# A nanobody against the protein component of ribonuclease P

The starting design is a nanobody modelled against the protein component of ribonuclease P from Gammaproteobacteria. Its CDR3 lies along a target strand, CDR1 meets the basic N-terminus, and CDR2 and the framework reach a helix. Every structure and binding outcome here is computed, and none is measured.

Target: MRNPKKKNPNLTKLFSCKSFRVLKKDNGDGFEVSISKKYFKLAVDRNKIKRRIKEIIRKNGYSDFLSNGFVFSVFRPFAELSYENANKEIQEAIEEIKKIS

Starting nanobody: QVKLQESGGGLVQPGGSLRLSCASSVPISSFDLMGWYRQAPGKQRELVAGIYSSGLIGYADSVKGRFTISRDDAKNTVFLQMNSLTTEDTAVYYCNARDFRDGSMENYWGQGTQVTVSS

Modelled complex:
Amino acid sequence: MRNPKKKNPNLTKLFSCKSFRVLKKDNGDGFEVSISKKYFKLAVDRNKIKRRIKEIIRKNGYSDFLSNGFVFSVFRPFAELSYENANKEIQEAIEEIKKIS
Amino acid sequence: QVKLQESGGGLVQPGGSLRLSCASSVPISSFDLMGWYRQAPGKQRELVAGIYSSGLIGYADSVKGRFTISRDDAKNTVFLQMNSLTTEDTAVYYCNARDFRDGSMENYWGQGTQVTVSS
């Protein structure tokens, strides 16, 4: 069923794939990694995911995405990715988003 | 079945204007992102302009200030106003729509409309 998108006036979906989604707060700053405690119950695991995402972003020179209101919403399949594959997927996402910025 | 149909292409002199339309068979409010891409002979398809459902808009550097993307949800149509055209804008222009689902993305393309800028 194809329904109108529910608009959150503070949040825009910029990209989605199997492992994560990237969103942007309308007038936000800072950076957020959103990880469901329902699927990632241990804090140590959630913190490892957050660190991996930040490290990949910094390593590839995308530091503008660590501010300006970006949100990475992580899905369960992300945990199964090697560092190399997570790196590739995040690079693809950011490069697609940059095309429209 | 999602169908996107472009119209408004044609032959125009340098400095002229054209307005492209993309009609959707489903409400365009159901997509997260709609946009225009173009492909010139022998070149890769490139983004021209995009409009998010939130109203956020982006343009390729080569068209900023000359092209304007807009949408009319009541008409299920996205537009591209192209002003100050040059021969470098000659291409087939494609409408694109994306639906960002949890854990996937649906990607839909039109068949394209030819824009030719020539003296």
């Amino acid at each position: 069923m194809r329904n109108p998108k529910k608009k959150n006036p503070n949040l825009t979906k910029l990209f989605s794939c199997k492992s994560f989604r990237v969103l942007k707060k309308d007038n936000g700053d800072g950076f957020e990694v959103s990880i469901s405690k329902k699927y990632f119950k241990l804090a140590v695991d959630r913190n490892k995911i957050k660190r991996r995402i930040k490290e990949i972003i910094r390593k590839n020179g995308y530091s503008d995405f660590l501010s300006n209101g970006f949100v990475f919403s992580v899905f369960r399949p992300f945990a199964e990715l090697s560092y190399e594959n997570a790196n590739k997927e995040i690079q693809e996402a950011i490069e697609e988003i940059k095309k429209i910025s | 079945q999602v169908k996107l149909q472009e119209s408004g292409g044609g032959l125009v002199q340098p400095g002229g204007s054209l307005r492209l339309s993309c009609a959707s068979s489903v409400p365009i409010s159901s997509f997260d992102l709609m946009g225009w891409y173009r492909q010139a002979p022998g070149k890769q398809r490139e983004l021209v302009a995009g409009i998010y459902s939130s109203g956020l808009i982006g343009y390729a550097d080569s068209v900023k200030g000359r092209f304007t993307i807009s949408r009319d949800d009541a008409k299920n149509t996205v537009f591209l106003q192209m002003n100050s055209l040059t021969t470098e804008d000659t291409a087939v222009y494609y409408c694109n729509a994306r639906d960002f689902r949890d854990g996937s993305m649906e990607n839909y393309w039109g068949q394209g409309t030819q824009v030719t800028v020539s003296s």

Numbering is sequential along each chain, with no antibody scheme. The binder's F100 rests on the target's K13, L14, F15 and S16, while its L33, L47 and Y52 gather around the target's I100. Its D32, D99 and E106 pair with the target's R2 or K5. All swaps are in the binder.

## CDR3 and the contact with the helix

The first mutant, D102E, lengthens a CDR3 acid that forms a salt bridge with the target's R21. The prediction is that binding goes up, making this the best design so far. The bridge is gone, but E102 packs on the target's F75, probably thanks to its extra methylene.

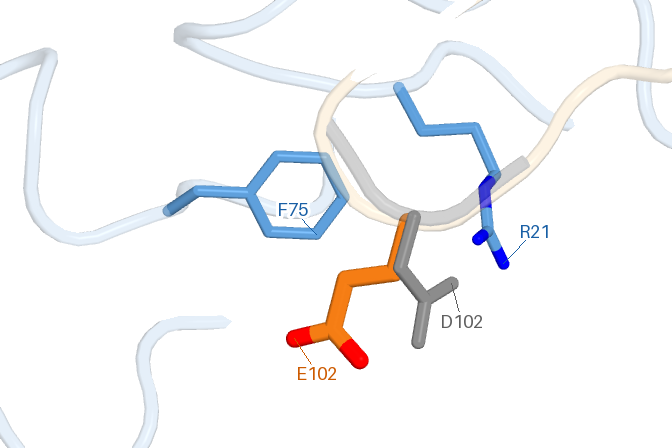
D102E near the target's R21 and F75, with the old side chain gray, the new one orange and target residues blue. The close-ups each come from a single predicted structure, whose polar contacts are dashed; a bond that most other predictions lack is treated as absent in the text.

F100W enlarges the ring lying on target residues K13 to S16. Modelled in complex, it seems a weaker binder and is dropped. Tryptophan touches the same residues, but the binder's R101 and S104 lose backbone hydrogen bonds to the target's S16, and E102 leaves F75. The bulkier ring may displace the loop.

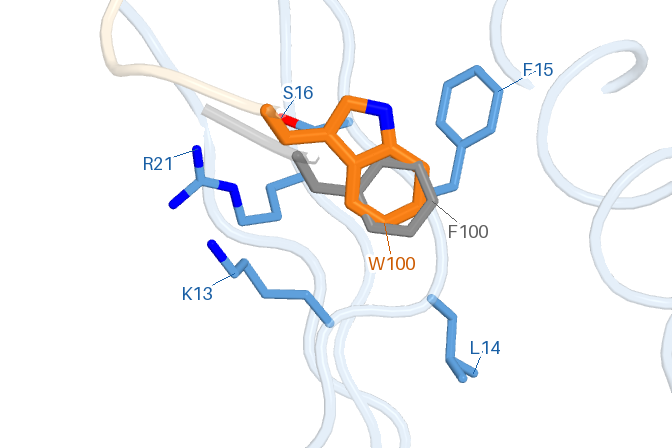
F100W beside the target's K13 to S16 and R21.

L33G removes the CDR1 side chain that packs on the target's I100. The computed effect is strongly detrimental. Glycine makes no steady contact, and probably leaves a gap in a hydrophobic cluster.

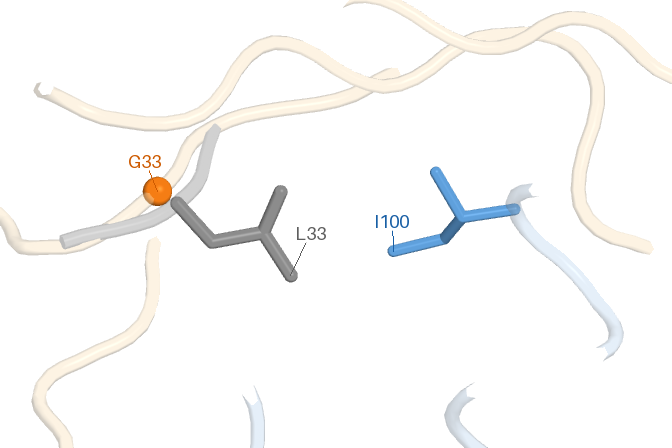
L33G near the target's I100.

## CDR1 and the CDR3 tip

P27W+F100Y replaces a CDR1 proline with no steady contact and the phenylalanine on the target strand. If tested, it should come out behind the best design so far. W27 packs on the target's P4 and Y100 hydrogen-bonds to the strand's backbone, but CDR1 loses contacts with the target's R2 and K5. Either swap could be responsible.

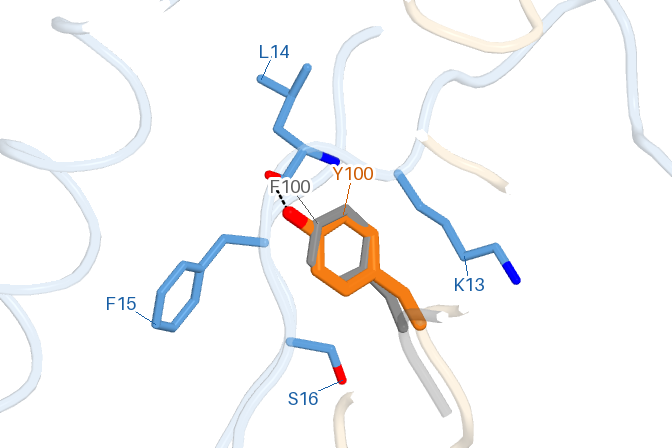
F100Y against the target's K13 to S16.

E102L puts a hydrocarbon in place of the glutamate on the target's F75. In the model it appears detrimental to binding. Leucine also packs on F75, which suggests that the carboxylate contributes something on this basic surface.

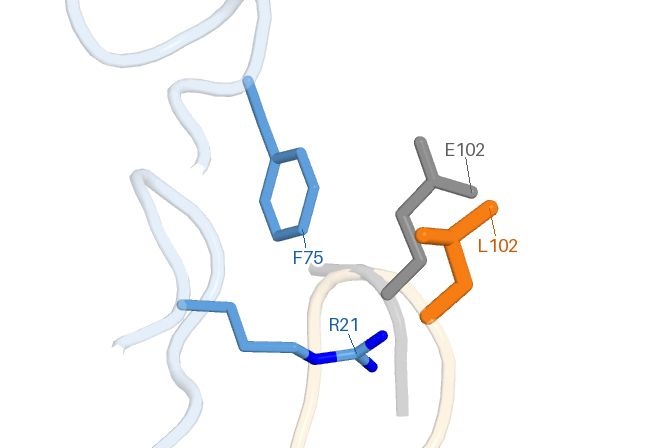
E102L near the target's R21 and F75.

S29W+F100L changes a serine whose backbone hydrogen-bonds to the target's K5, along with the ring on the strand. The pair is predicted to hurt binding. W29 packs on the target's P4 without that bond, and L100 falls short of the target's S16. Both losses may matter.

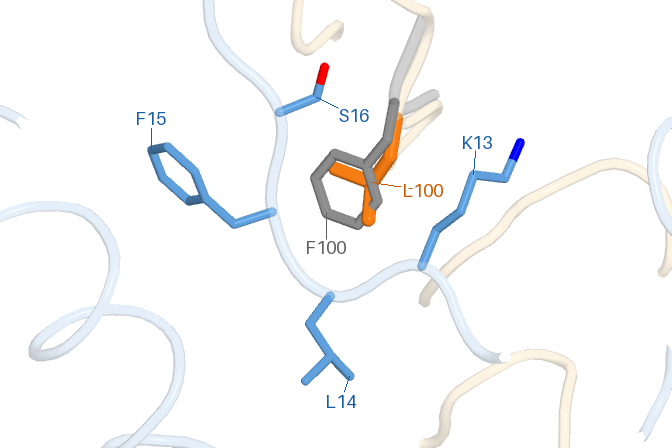
F100L beside the target's K13 to S16.

E102G+S104K alters the residue on the target's F75 and a serine whose backbone bonds to the target's S16. The computed call is that binding drops. G102 has no steady partner, and K104 only grazes the target's S16 and K18. Lost packing and added positive charge are both plausible causes.

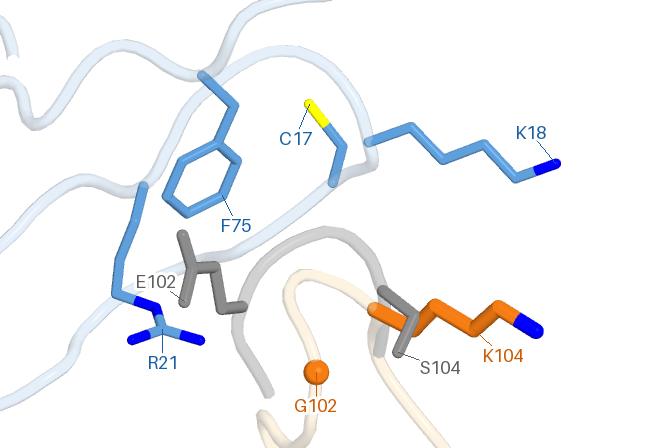
E102G+S104K near the target's C17, K18, R21 and F75.

## Charged residues and loop backbone

D32N neutralizes a CDR1 acid that, in the best design so far, packs on the target's K5 and forms a salt bridge with its K13. The modelled mutant seems a weaker binder. Asparagine only brushes the two lysines, probably because the attraction is gone, and the binder's V26 and S30 lose contacts with the target's R2.

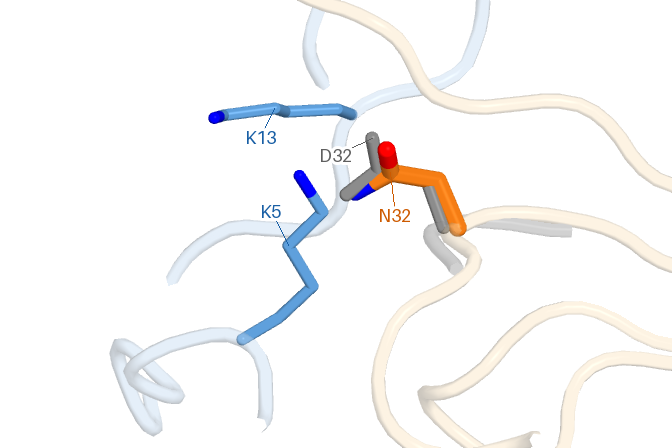
D32N near the target's K5 and K13.

R101P replaces an arginine whose backbone bonds to the target's S16 and whose charge sits close to the target's R2. The predicted effect is favorable, and the swap is kept alongside D102E. Proline retains the bond, and the binder's Y52 gains one to the backbone of the target's L14, although D32 loses its lysine contacts. Relief of repulsion and a stiffer loop are likely explanations.

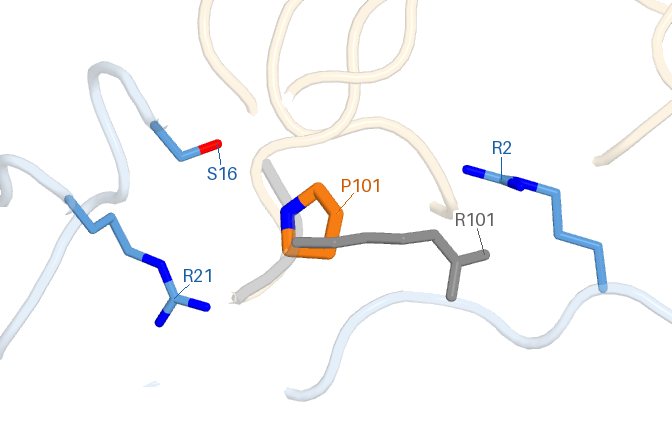
R101P with the target's R2, S16 and R21.

L33Y+G103T enlarges the leucine on the target's I100 and a CDR3 glycine that skims the target's C17, K18 and F75. It is expected to finish far behind the best design so far. The model finds no reliable placement for this binder, so contacts cannot explain the result. Either site could be crowded.

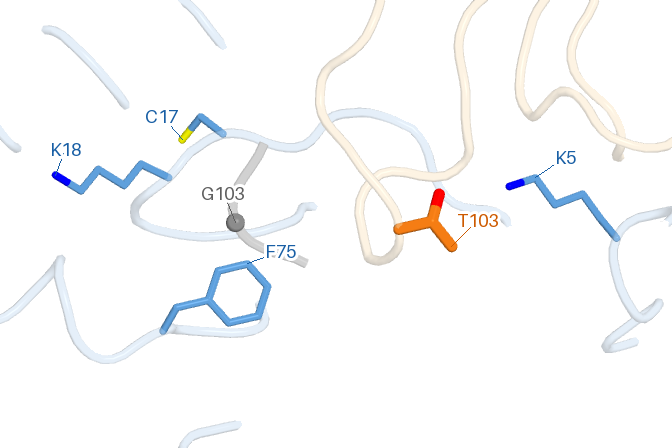
G103T laid onto the earlier design's pose, near the target's K5, C17, K18 and F75.

D99Q+M105Q changes an acid paired with the target's R2 and K5, and a methionine just touching its S16. The pair appears beneficial to modelled binding and is carried forward. Q105 hydrogen-bonds to the backbone of S16, while Q99 gives up both salt bridges and CDR1 loses several contacts with the target's N-terminus. The strand may matter more than that tail, though neither swap is tried alone.

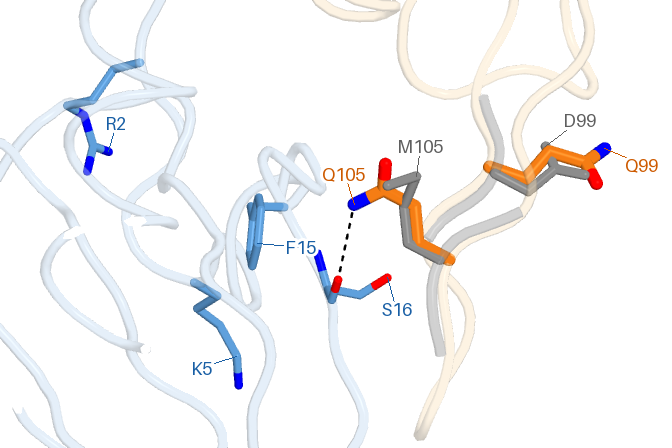
D99Q+M105Q with the target's R2, K5, F15 and S16.

E102F replaces a glutamate that now both packs on the target's F75 and hydrogen-bonds to its Y39. It is predicted to hurt binding badly. Phenylalanine keeps the packing but cannot make the hydrogen bond. As with leucine, a hydrophobic group seems a poor substitute for the long acid.

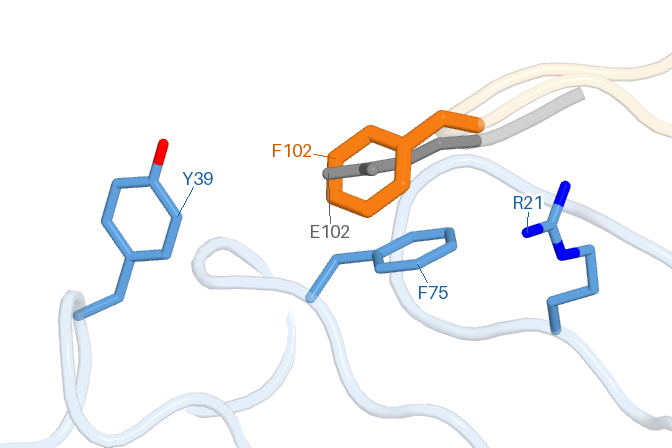
E102F near the target's R21, Y39 and F75.

## CDR2 and the loops beside it

Y59F+G103S alters a CDR2 tyrosine with no steady contact and the glycine beside the target's C17, K18 and F75. The prediction is that binding falls sharply. No dependable pose emerges, and this mutant alone cannot show which swap is responsible.

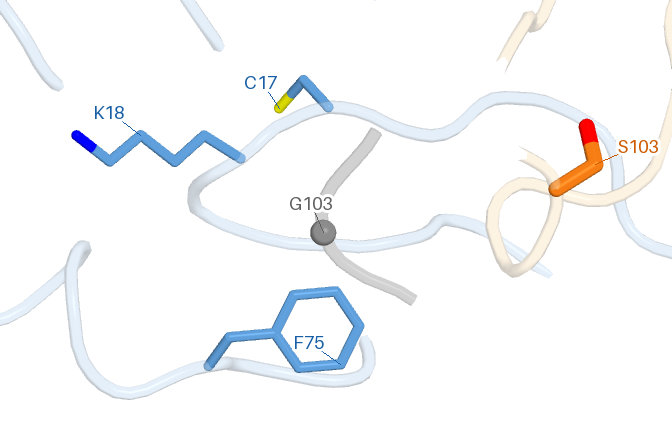
G103S laid onto the earlier design's pose, near the target's C17, K18 and F75.

I57W+P101Q replaces a CDR2 isoleucine at the fringe of the target's I100 and the proline bonded to its S16. In the modelled complex it seems a weaker binder. W57 merely grazes the target's I100 and S101, and Q101 keeps the backbone bond. The contacts explain little, though losing proline's rigidity could contribute.

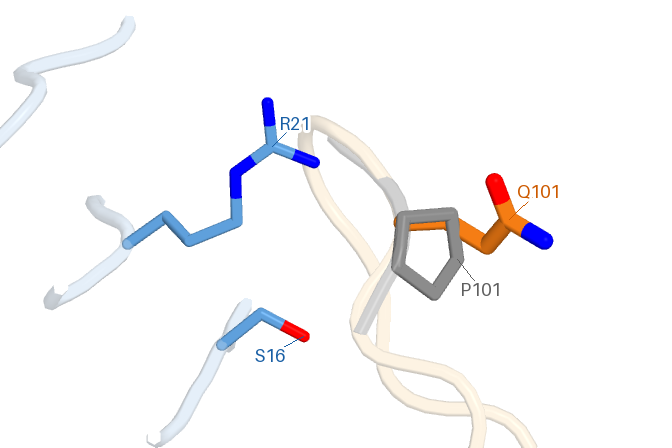
P101Q near the target's S16 and R21.

Y59F alone removes the hydroxyl from that tyrosine, which has no steady partner. The computed effect is neutral, and the swap is not kept. F59 makes only glancing contact with the target's K99. This points to G103S in the earlier pair, perhaps because the loop needs glycine's small size or backbone freedom.

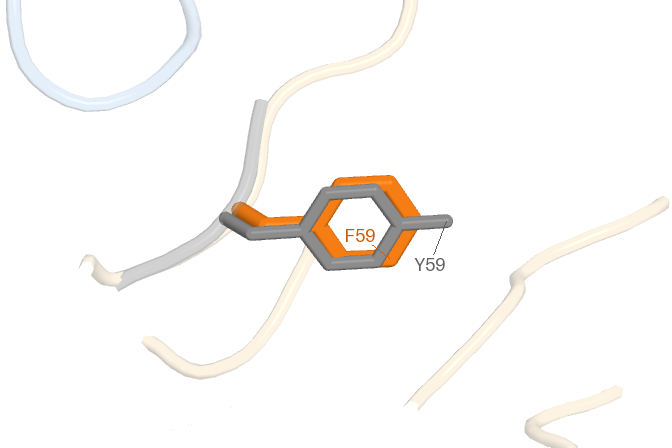
Y59F, with no target residue close enough to be drawn.

F100Y alone adds a hydroxyl to the ring on target residues K13 to S16, at a position whose backbone also bonds to the target's R21. If tested, it should land far behind the best design so far. Tyrosine keeps these contacts and adds a hydrogen bond to the backbone of the target's L14, so the contacts do not account for the loss. Taken with the other swaps here, it suggests a site closely matched to phenylalanine.

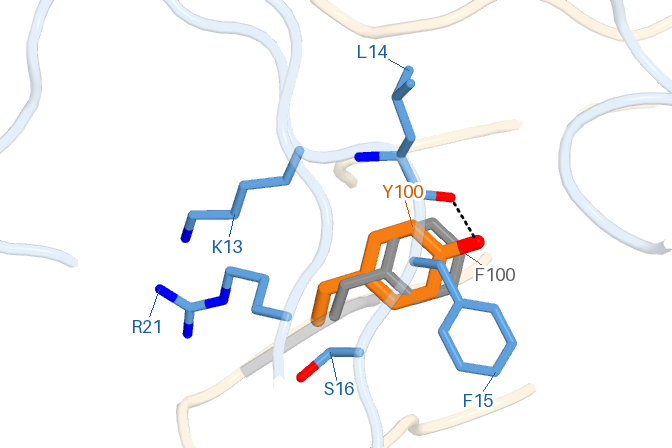
F100Y against the target's K13 to S16 and R21.

I57R puts a charge where isoleucine lightly touches the target's I100. It appears inconsequential for predicted binding and is set aside. Arginine's contact is just as slight, suggesting a peripheral position.

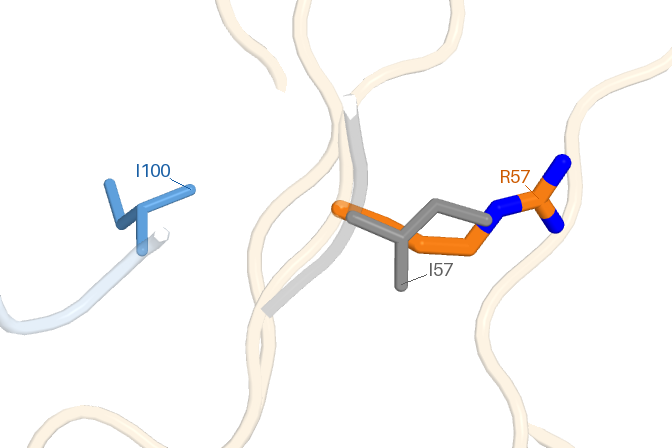
I57R near the target's I100.

F31L shrinks a CDR1 residue with no steady target contact. It is computed to be about binding-neutral and is not kept. Leucine finds no steady partner either, which probably explains the tolerance.

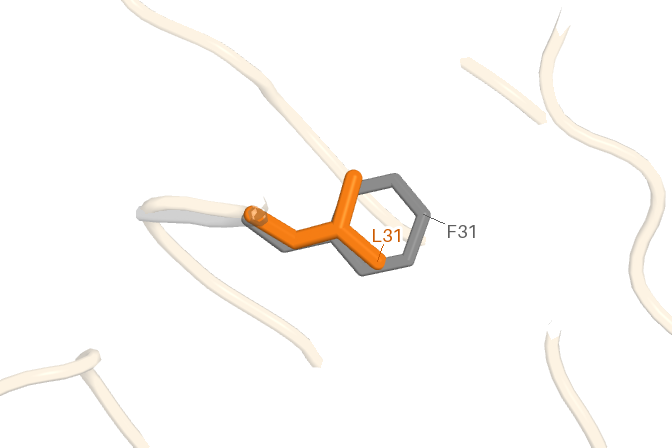
F31L, with no target residue near enough to be shown.

## The assembled interface

The best design overall carries D99Q+R101P+D102E+M105Q, all in CDR3. It is predicted to bind far better than the starting design, with a confidently modelled interface.

Final nanobody: QVKLQESGGGLVQPGGSLRLSCASSVPISSFDLMGWYRQAPGKQRELVAGIYSSGLIGYADSVKGRFTISRDDAKNTVFLQMNSLTTEDTAVYYCNARQFPEGSQENYWGQGTQVTVSS

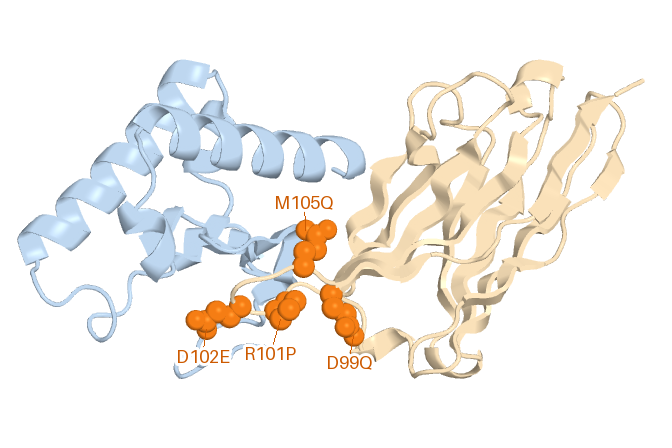
The whole final complex, with the target pale blue, the binder pale orange and side chains that differ from the start as orange spheres.

The predictions favor a binder that holds both the target's strand from T12 to S16 and its helix at I100. On the strand, they favor phenylalanine at binder position 100, with P101, S104 and Q105 hydrogen-bonding to the target's S16. At the helix, they favor keeping the hydrophobic L33, flanked by L47 and Y52. Position 102 does best with glutamate, which reaches the target's Y39 and F75. Glycine seems needed at 103, and aspartate is preferred to asparagine at 32.

The models argue against a larger or more polar ring at 100, a hydrophobic residue at 102, removal of the side chain at 33, and arginine at 101 near the basic N-terminus. D99's salt bridges to that tail appear expendable, and positions 31, 57 and 59 each tolerate the single swap tried without a predicted gain.